The starting design is an antibody Fv set against a helix-turn-helix protein from Bacteroidota, shown here as what may be a single domain of it.

Target: MTPISIKDIKLEIGELIRLRRKQQHLSQEELAEKMGVSRMTIQKLEAGKNATVDTLLKALRQFDLLEHFKEMVDNQKNSQSYPSLY

Starting design: VH: EVQLVESGGGLVKPGGSLRLSCAASGFTLSNEYINWVRQAPGKGLEWVGRIVPKKDGGPTDYAAPVKGRFTISRDDSKNTLYLQMNSLKSEDTAVYYCTTRGDHGTTDYYKRYWGQGTLVTVSS VL: QSVLTQPPSVSGAPGQRVTISCTGSSSNYGFGGNVYWYQQLPGTAPKLIIYGNSNRQSGVPDRFSASKSGPSASLAITGLQAEDEADYYCQSWDGSSPVSRVFGTGTKVTVL

The two are predicted to dock like this:
């Protein structure tokens, strides 16, 4: 199956955040404290529930993934500027 | 009501040991992260270390100046946190606080609870 | 090692505005997490007054406000009152040690 499910991606993101949080010895409440969100927000994010873009980006920053995300965005913007003349 | 009470402070010579207690009431201590913070007389606040909730494995982490000398533990049956301090130095002289957020509703979500502190004096 | 630098003291007359800076000196974005502010009255344990960069804790007067921009954070007290005379600390995390909390160097507010 070629299509990637949005639900599956949310679950994988949630699992990644949970694993990184535990690797850093952080409780859900401590991660929430660092990110400026509620513990419930972290719980929903780790469970693969809907999250705002702002919440997702804050989590990526917390685990040093924000630069990778920005690189992906920048690379796609450069692809859009690819000349059609070739 | 959430309450934290530190005890066990006193006078100790350099190289000595002391165990501080932080007795908790109004919440289950093993469900929360708990920090130790110290303040040398006339000086600012300094983080010492903390313990993670039991459900998250209960790891401990420490500030560099105390790592290897201080150990945080808890006794769930007594709802009490301990700070074991070994190889004490004059630089460890401070009032020691335990602090936690406790479990709360939305407006009190970030509330912090502090004990009254217990004084440790390390002097020859 | 992360250091959160605050001025040692600030002062103002009753009714005036004072501002306390908190500057991160290391790590990504100047701070390893959001900035919290504590008030410590003489002889007492610290009390949280601002959480999550800019939110007042329950029971804190609206004359207290805070903000964070890049490596800098600020606490402002308007309508200064005698009861505001205290030590104030910012708190965040070490950018390179995710669990390590860092307090600012502390600022004594004096009401003239």
């Amino acid at each position: 199956m070629t299509p990637i499910s949005i639900k599956d991606i949310k679950l994988e993101i949630g699992e990644l955040i949970r694993l990184r949080r535990k690797q850093q010895h952080l409780s859900q409440e401590e991660l929430a404290e660092k990110m400026g969100v509620s513990r419930m927000t972290i719980q929903k994010l780790e469970a693969g529930k809907n999250a705002t873009v702002d919440t997702l980006l804050k989590a990526l920053r917390q685990f040093d993934l924000l630069e990778h995300f920005k690189e992906m965005v920048d690379n796609q913007k450069n692809s859009q500027s690819y000349p059609s003349l070739y | 009501e959430v309450q934290l009470v530190e005890s066990g402070g006193g006078l100790v010579k350099p190289g000595g040991s002391l165990r501080l207690s932080c007795a908790a009431s109004g919440f289950t201590l093993s469900n929360e992260y708990i920090n130790w913070v110290r303040q040398a007389p006339g000086k600012g606040l300094e983080w010492v270390g903390r313990i993670v909730p039991k459900k998250d494995g209960g790891p401990t982490d420490y500030a560099a100046p105390v790592k290897g000398r201080f150990t945080i533990s808890r006794d769930d049956s007594k709802n009490t946190l301990y700070l074991q301090m070994n190889s004490l130095k004059s630089e460890d002289t401070a009032v020691y606080y335990c602090t936690t957020r406790g479990d709360h509703g939305t407006t009190d979500y970030y509330k912090r609870y502090w004990g009254q502190g217990t004084l440790v004096t390390v002097s020859s | 090692q992360s250091v959160l630098t605050q001025p040692p003291s600030v002062s103002g007359a009753p009714g005036q505005r004072v501002t306390i800076s908190c500057t991160g000196s290391s790590s990504n974005y100047g701070f390893g997490g959001n900035v919290y502010w504590y008030q410590q009255l003489p002889g007492t344990a610290p009390k949280l007054i601002i959480y999550g960069n800019s939110n007042r804790q329950s029971g804190v007067p609206d004359r207290f406000s805070a903000s964070k921009s890049g490596p800098s954070a600020s606490l402002a007290i308007t309508g200064l009152q005698a009861e505001d005379e205290a030590d104030y600390y910012c708190q965040s995390w070490d950018g390179s040690s995710p669990v390590s909390r860092v307090f600012g160097t502390g600022t004594k507010v004096t009401v003239l």

Residues are numbered sequentially along each chain, not by an antibody convention. All structures and binding effects described here are computed, and only experiments could confirm them.

The Fv sits over a target helix carrying E29, E30, E33 and K34, and reaches the loops on either side. Heavy-chain R50 and R112 and light-chain R101 form salt bridges to this acidic face, while heavy-chain Y33 and light-chain Y36 and W93 lie against it. CDR-H2 covers the target loop around H25 and S27, and CDR-H3 follows the target from V37 to R39.

## Design 1

The light chain receives N28T + P98N. N28, in CDR-L1, has no lasting contact with the target, whereas P98, in CDR-L3, rests on target Q24 and hydrogen-bonds through its backbone to target K34. The design comes out far behind the starting design in the prediction. It has no reliable bound arrangement. Proline may hold CDR-L3 in a useful shape, but its effect cannot be separated from that of N28T.

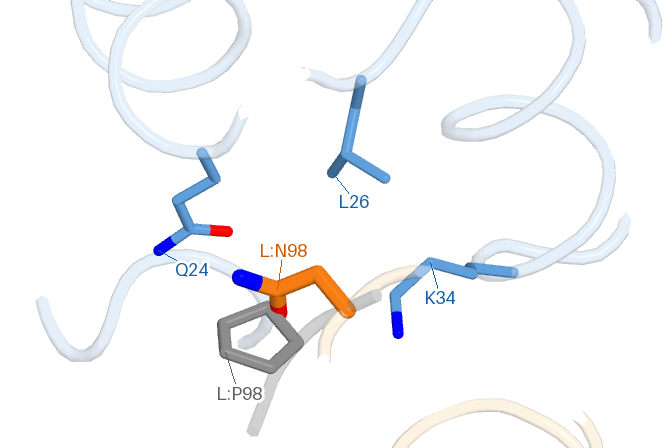
Light-chain P98N near target Q24, L26 and K34, with the old side chain gray, the new one orange and target residues blue. Here and below, any dashes link polar atoms that lie close in one sampled model; the text goes by what most predictions agree on, which may be fewer bonds.

## Design 2

Heavy-chain Y110V + light-chain Y29S replaces a tyrosine that hydrogen-bonds to the backbone of target V37 and another that leans on target R61. The prediction puts this pair behind the starting design. Neither smaller residue keeps a steady hold on the target, so lost reach at either site could be responsible.

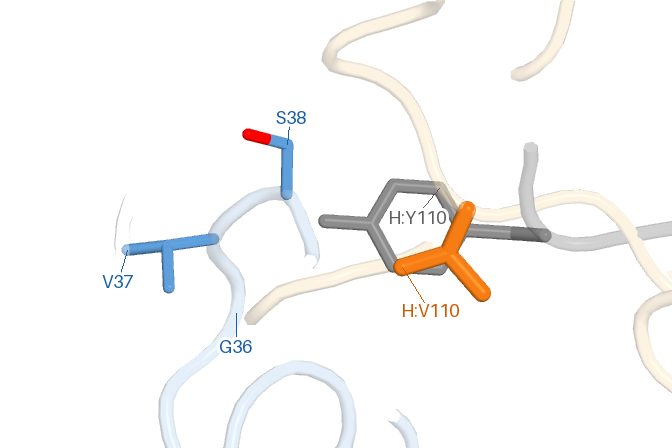
Heavy-chain Y110V beside target G36, V37 and S38.

## Design 3

Heavy-chain Y109I changes a CDR-H3 residue that lies across target S38 and R39 and hydrogen-bonds to the R39 backbone. This edit comes out behind in the prediction. Isoleucine retains only the S38 contact, suggesting that a short, branched side chain covers this edge less well than the ring.

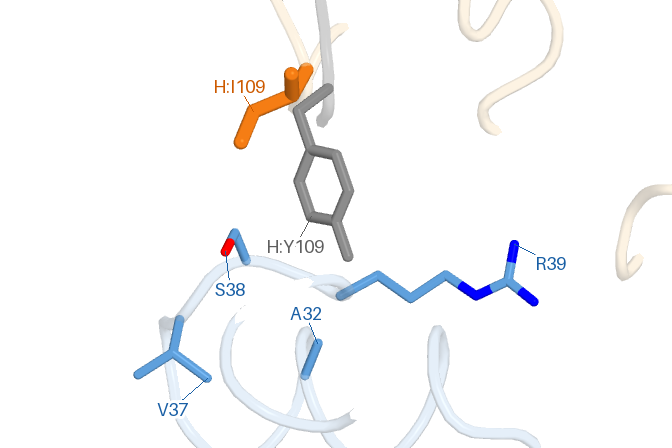
Heavy-chain Y109I with target A32, V37, S38 and R39.

## Design 4

Heavy-chain Y110L alone replaces the CDR-H3 tyrosine bonded to the backbone of target V37. In the prediction, it falls behind the starting design. Leucine settles against target E33 instead, and hydrogen bonds from heavy-chain D61 to target H25 and from heavy-chain Y109 to target R39 disappear. A purely nonpolar side chain probably suits the exposed backbone of this turn less well.

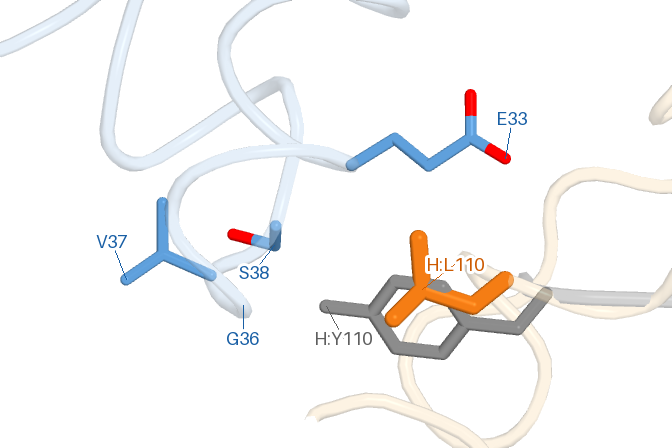
Heavy-chain Y110L with target E33, G36, V37 and S38.

## Design 5

Heavy-chain Y110T + light-chain W93D alters the same tyrosine along with the CDR-L3 tryptophan that covers target E33 and K34. The result is far behind in the prediction, with no dependable placement on the target. Aspartate removes a broad packing surface and would bring negative charge toward an acidic helix, a plausible cost on top of losing the tyrosine.

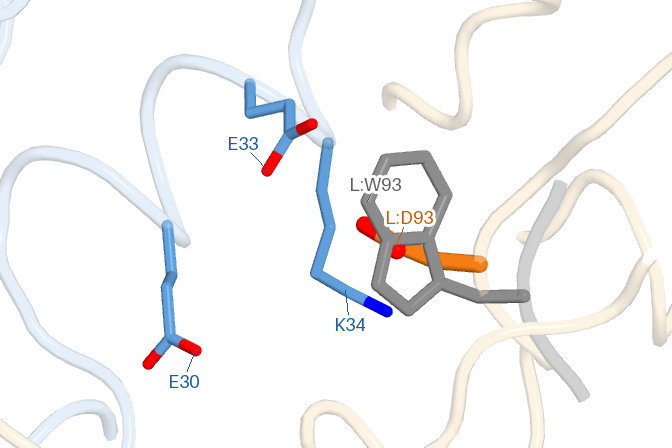
Light-chain W93D, laid onto the earlier design's pose, with target E30, E33 and K34.

## Design 6

The heavy chain takes Y33W + V52A. Y33, in CDR-H1, lies against target E29 and E30 and hydrogen-bonds to E33, while V52, in CDR-H2, only grazes target H25, S27 and E30. This design comes out far behind in the prediction, and its binding geometry is uncertain. Tryptophan may crowd the helix, or alanine may leave the neighbouring loops less supported.

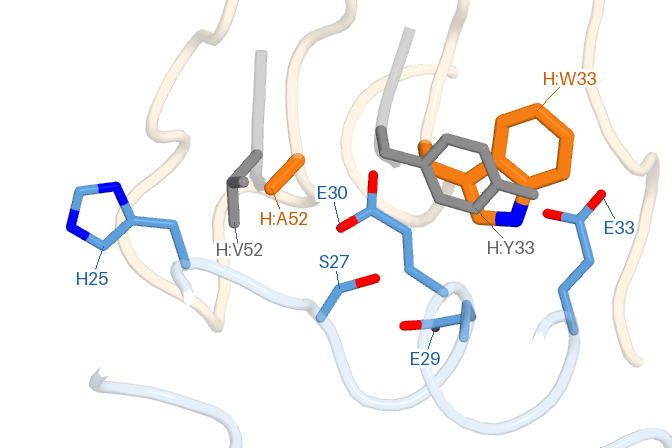
Heavy-chain Y33W + V52A with target H25, S27, E29, E30 and E33.

## Design 7

Light-chain G32F + P98I changes residues in CDR-L1 and CDR-L3 whose backbones both hydrogen-bond to target K34. The prediction leaves it far behind the starting design. No trustworthy complex emerges. Glycine and proline have unusual backbone preferences, so replacing them with bulkier residues could reshape either loop.

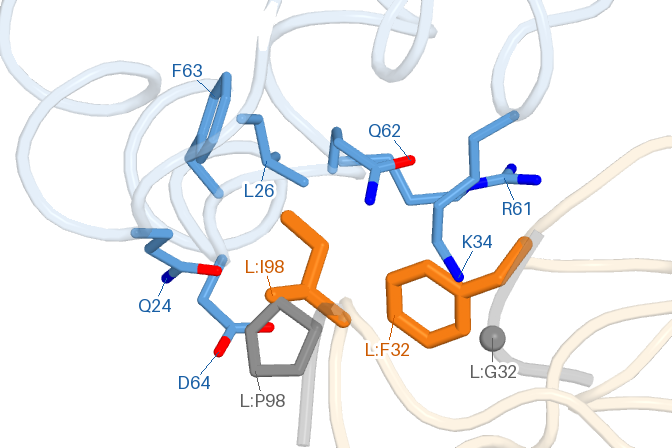
Light-chain G32F + P98I with target Q24, L26, K34 and R61 through D64.

## Design 8

Heavy-chain R112H + light-chain W93R replaces an arginine paired with target E33 and the tryptophan lying over target E33 and K34. Together they come out far behind in the prediction, without a well-defined bound position. Mostly neutral histidine is unlikely to preserve the salt bridge, and the new arginine may sit poorly beside target K34, though neither explanation is tested alone.

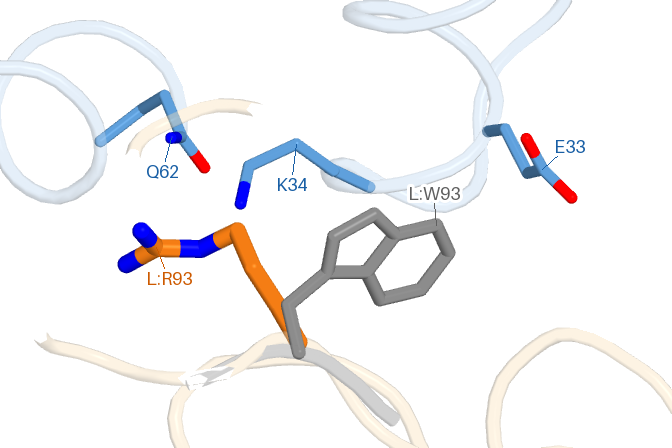
Light-chain W93R, overlaid on the earlier design's pose, with target E33, K34 and Q62.

## Design 9

Heavy-chain Y33R + D56I edits the tyrosine facing target E29, E30 and E33, and a CDR-H2 aspartate that pairs with target R21 and touches S27. The design lands far behind in the prediction. Its contacts cannot be assigned reliably. Arginine may be too long for this site despite its complementary charge, and losing the aspartate's salt bridge may also matter.

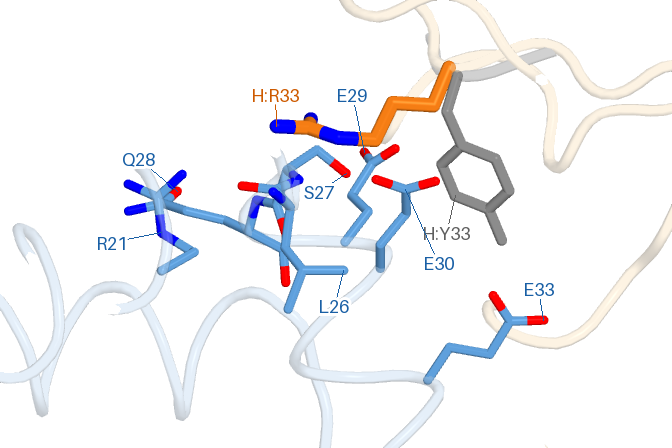
Heavy-chain Y33R, placed on the earlier design's pose, with target R21, S27, E29, E30 and E33.

## Design 10

Heavy-chain Y33Q + Y110I replaces the tyrosines that hydrogen-bond to target E33 and the V37 backbone, respectively. The design comes out about level in the prediction, so the starting design remains the best design so far.

Glutamine keeps the bond to target E33 and the contact with E30, and its backbone bonds to E29. Isoleucine makes no persistent contact. Heavy-chain R101 gains a salt bridge to target E29, while some contacts with target H25 and R39 lapse. Gains along the helix may offset losses at its flanks.

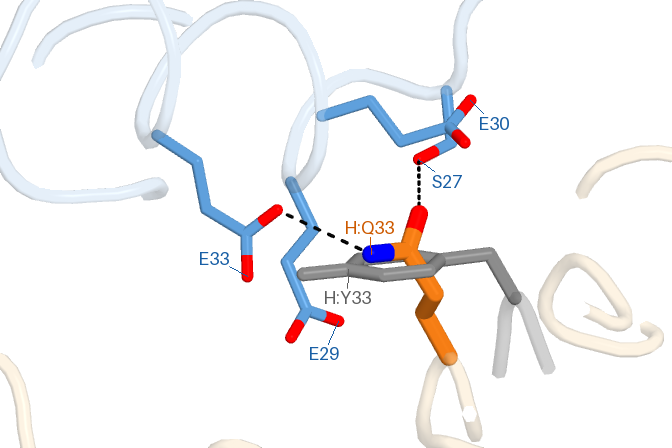
Heavy-chain Y33Q with target S27, E29, E30 and E33.

## Design 11

Heavy-chain E32A changes a CDR-H1 glutamate lying close to target E29. It comes out ahead in the prediction and is carried forward as the best design so far.

Alanine only brushes target E29. Heavy-chain R101 now lies against target A32 and E33 and hydrogen-bonds to the V37 backbone, although heavy-chain P59 and D61 lose their contacts with target H25, and heavy-chain Y109 its bond to target R39. Relief of repulsion between the two glutamates is the likely benefit.

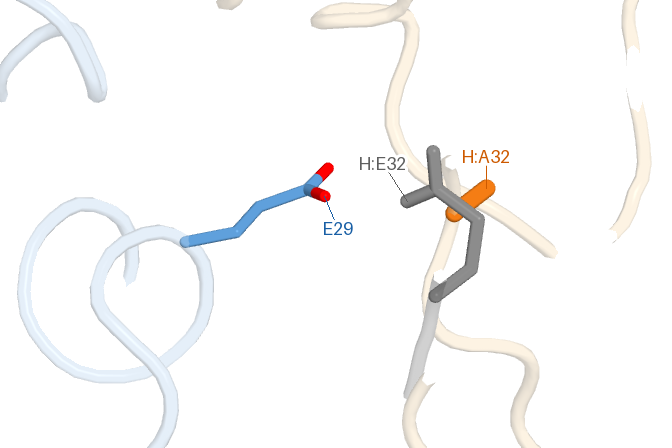
Heavy-chain E32A beside target E29.

## Design 12

On this new background, heavy-chain R101G removes the CDR-H3 side chain spanning target A32, E33 and V37. The prediction places it far behind the best design so far, with no convincing bound arrangement. This single edit marks the arginine as important, probably for its reach and positive charge, although glycine could also loosen the loop.

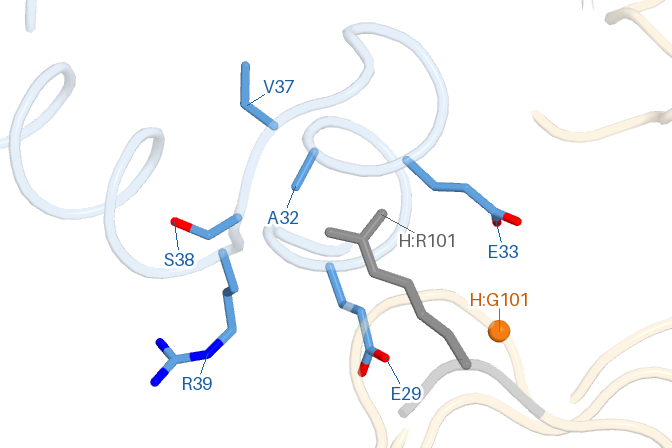
Heavy-chain R101G, laid onto the earlier design's pose, with target E29, A32, E33 and V37 through R39.

## Design 13

Heavy-chain Y33N + light-chain P98L changes the tyrosine over target E29, E30 and E33 and the proline touching target Q24 and K34. The pair comes out behind in the prediction. Asparagine hydrogen-bonds to target S27, bonds through its backbone to E29 and touches E30, but does not bond to E33. Leucine preserves the proline's contacts. These contacts do not clearly explain the result; lost rigidity in CDR-L3 is one possibility.

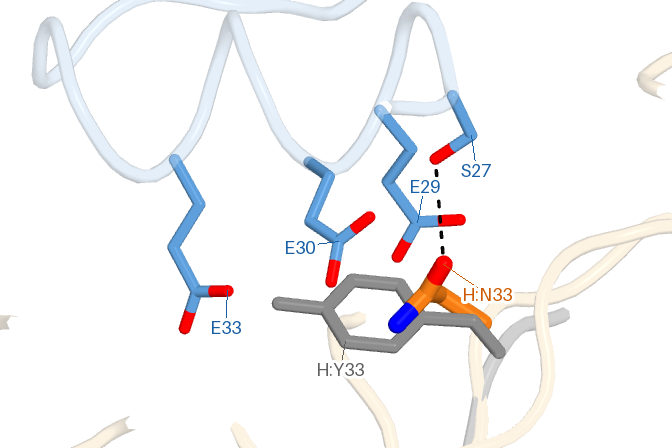
Heavy-chain Y33N with target S27, E29, E30 and E33.

## Design 14

Heavy-chain Y33F + light-chain Y36L replaces tyrosines that both hydrogen-bond to target E33, the latter to its backbone. In the prediction, this design finishes behind the best design so far. Phenylalanine rests on target E30 and E33 without that bond, leucine loses steady contact, and light-chain G32 releases target K34. New polar contacts from light-chain N34 and R101 apparently do not compensate.

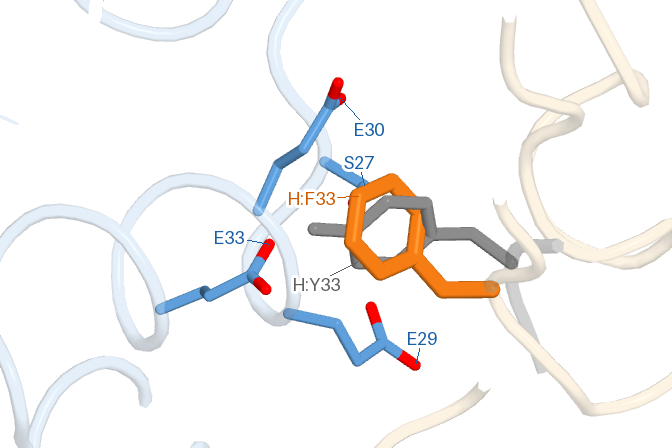
Heavy-chain Y33F with target S27, E29, E30 and E33.

## Design 15

Heavy-chain A32S + Y33N edits the alanine skimming target E29 and the adjacent tyrosine over the target's glutamates. This combination comes out ahead in the prediction, and both edits are kept.

Serine still makes only marginal contact. Asparagine hydrogen-bonds to target S27 and E30, bonds through its backbone to E29, and fits against both of those glutamates. A compact amide plausibly suits this polar start of the helix. Since design 13 also contains Y33N, the different outcomes point to its partner edits: light-chain P98L may hurt, heavy-chain A32S may help, or both.

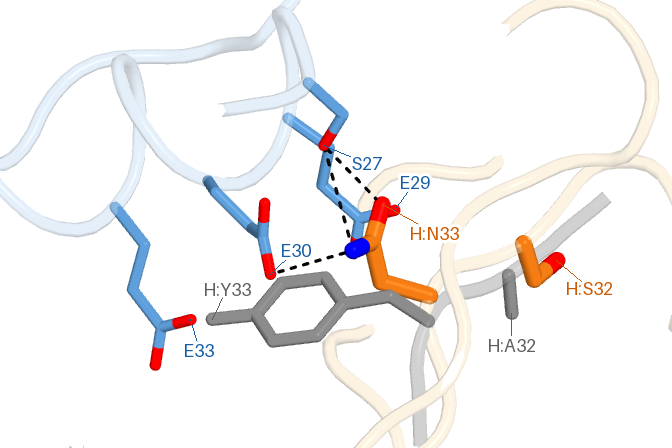
Heavy-chain A32S + Y33N with target S27, E29, E30 and E33.

## Design 16

Light-chain N34Q + Y36N changes CDR-L1. N34 lies against target K34 and M35 and hydrogen-bonds to their backbones, while Y36 touches target E33 and bonds to its backbone. The design comes out ahead of the best design so far in the prediction, and both edits are retained.

Glutamine keeps its predecessor's contacts, and the new asparagine scarcely reaches target E33. Elsewhere, heavy-chain R101 gains a salt bridge to target E29, heavy-chain Y110 meets target V37 and bonds to the S38 backbone, and heavy-chain K55 no longer sits near the like charge of target R39. Backbone hydrogen bonds between heavy-chain N33 and target E29, and between heavy-chain D103 and target R39, are lost. The benefit may come from a small resettling of the Fv, and neither edit can be credited alone.

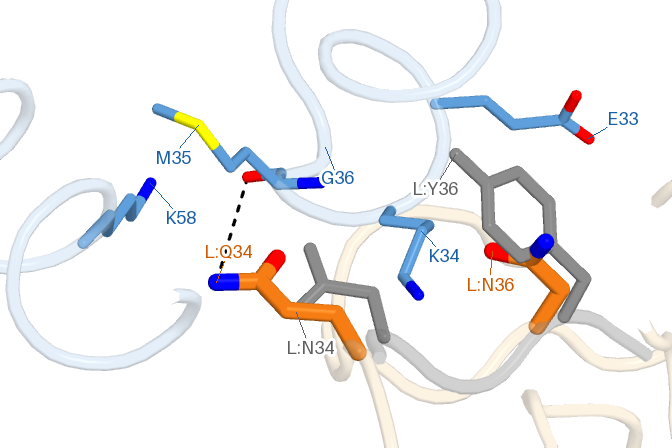
Light-chain N34Q + Y36N with target E33, K34, M35, G36 and K58.

## The final design and what the target favors

Design 16 is the best overall and comes out far ahead of the starting design in the prediction. It carries heavy-chain E32S + Y33N and light-chain N34Q + Y36N.

Final design: VH: EVQLVESGGGLVKPGGSLRLSCAASGFTLSNSNINWVRQAPGKGLEWVGRIVPKKDGGPTDYAAPVKGRFTISRDDSKNTLYLQMNSLKSEDTAVYYCTTRGDHGTTDYYKRYWGQGTLVTVSS VL: QSVLTQPPSVSGAPGQRVTISCTGSSSNYGFGGQVNWYQQLPGTAPKLIIYGNSNRQSGVPDRFSASKSGPSASLAITGLQAEDEADYYCQSWDGSSPVSRVFGTGTKVTVL

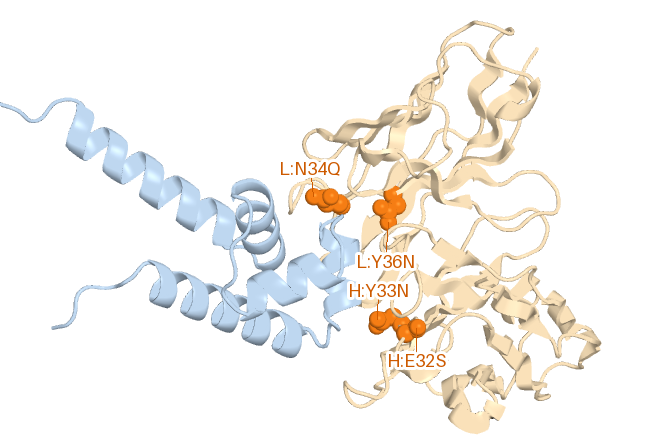
The whole final complex, with the target pale blue, the binder pale orange and side chains that differ from the start as orange spheres.

The predictions favor arginines placed along the acidic helix: heavy-chain R101 at target E29, heavy-chain R50 at target E30, and heavy-chain R112 and light-chain R101 at target E33. Of these, only heavy-chain R101 is tested alone. Nearby, they favor a small, neutral residue at heavy-chain position 32, with serine there and asparagine at 33 the best pairing tried.

Around this core, they favor keeping heavy-chain Y109 and Y110 along the turn at target V37 and S38, light-chain W93 over target E33 and K34, and light-chain P98 beside target Q24, though the light-chain evidence comes from paired edits. Light-chain Q34, against target K34 and M35, is favored in combination with light-chain N36.

The predictions argue against glutamate at heavy-chain position 32, stripping away heavy-chain R101, or trading the CDR-H3 tyrosines at 109 and 110 for aliphatic residues. More tentatively, they disfavor tryptophan or arginine at heavy-chain 33, either charge at light-chain 93, and replacing light-chain G32 or P98.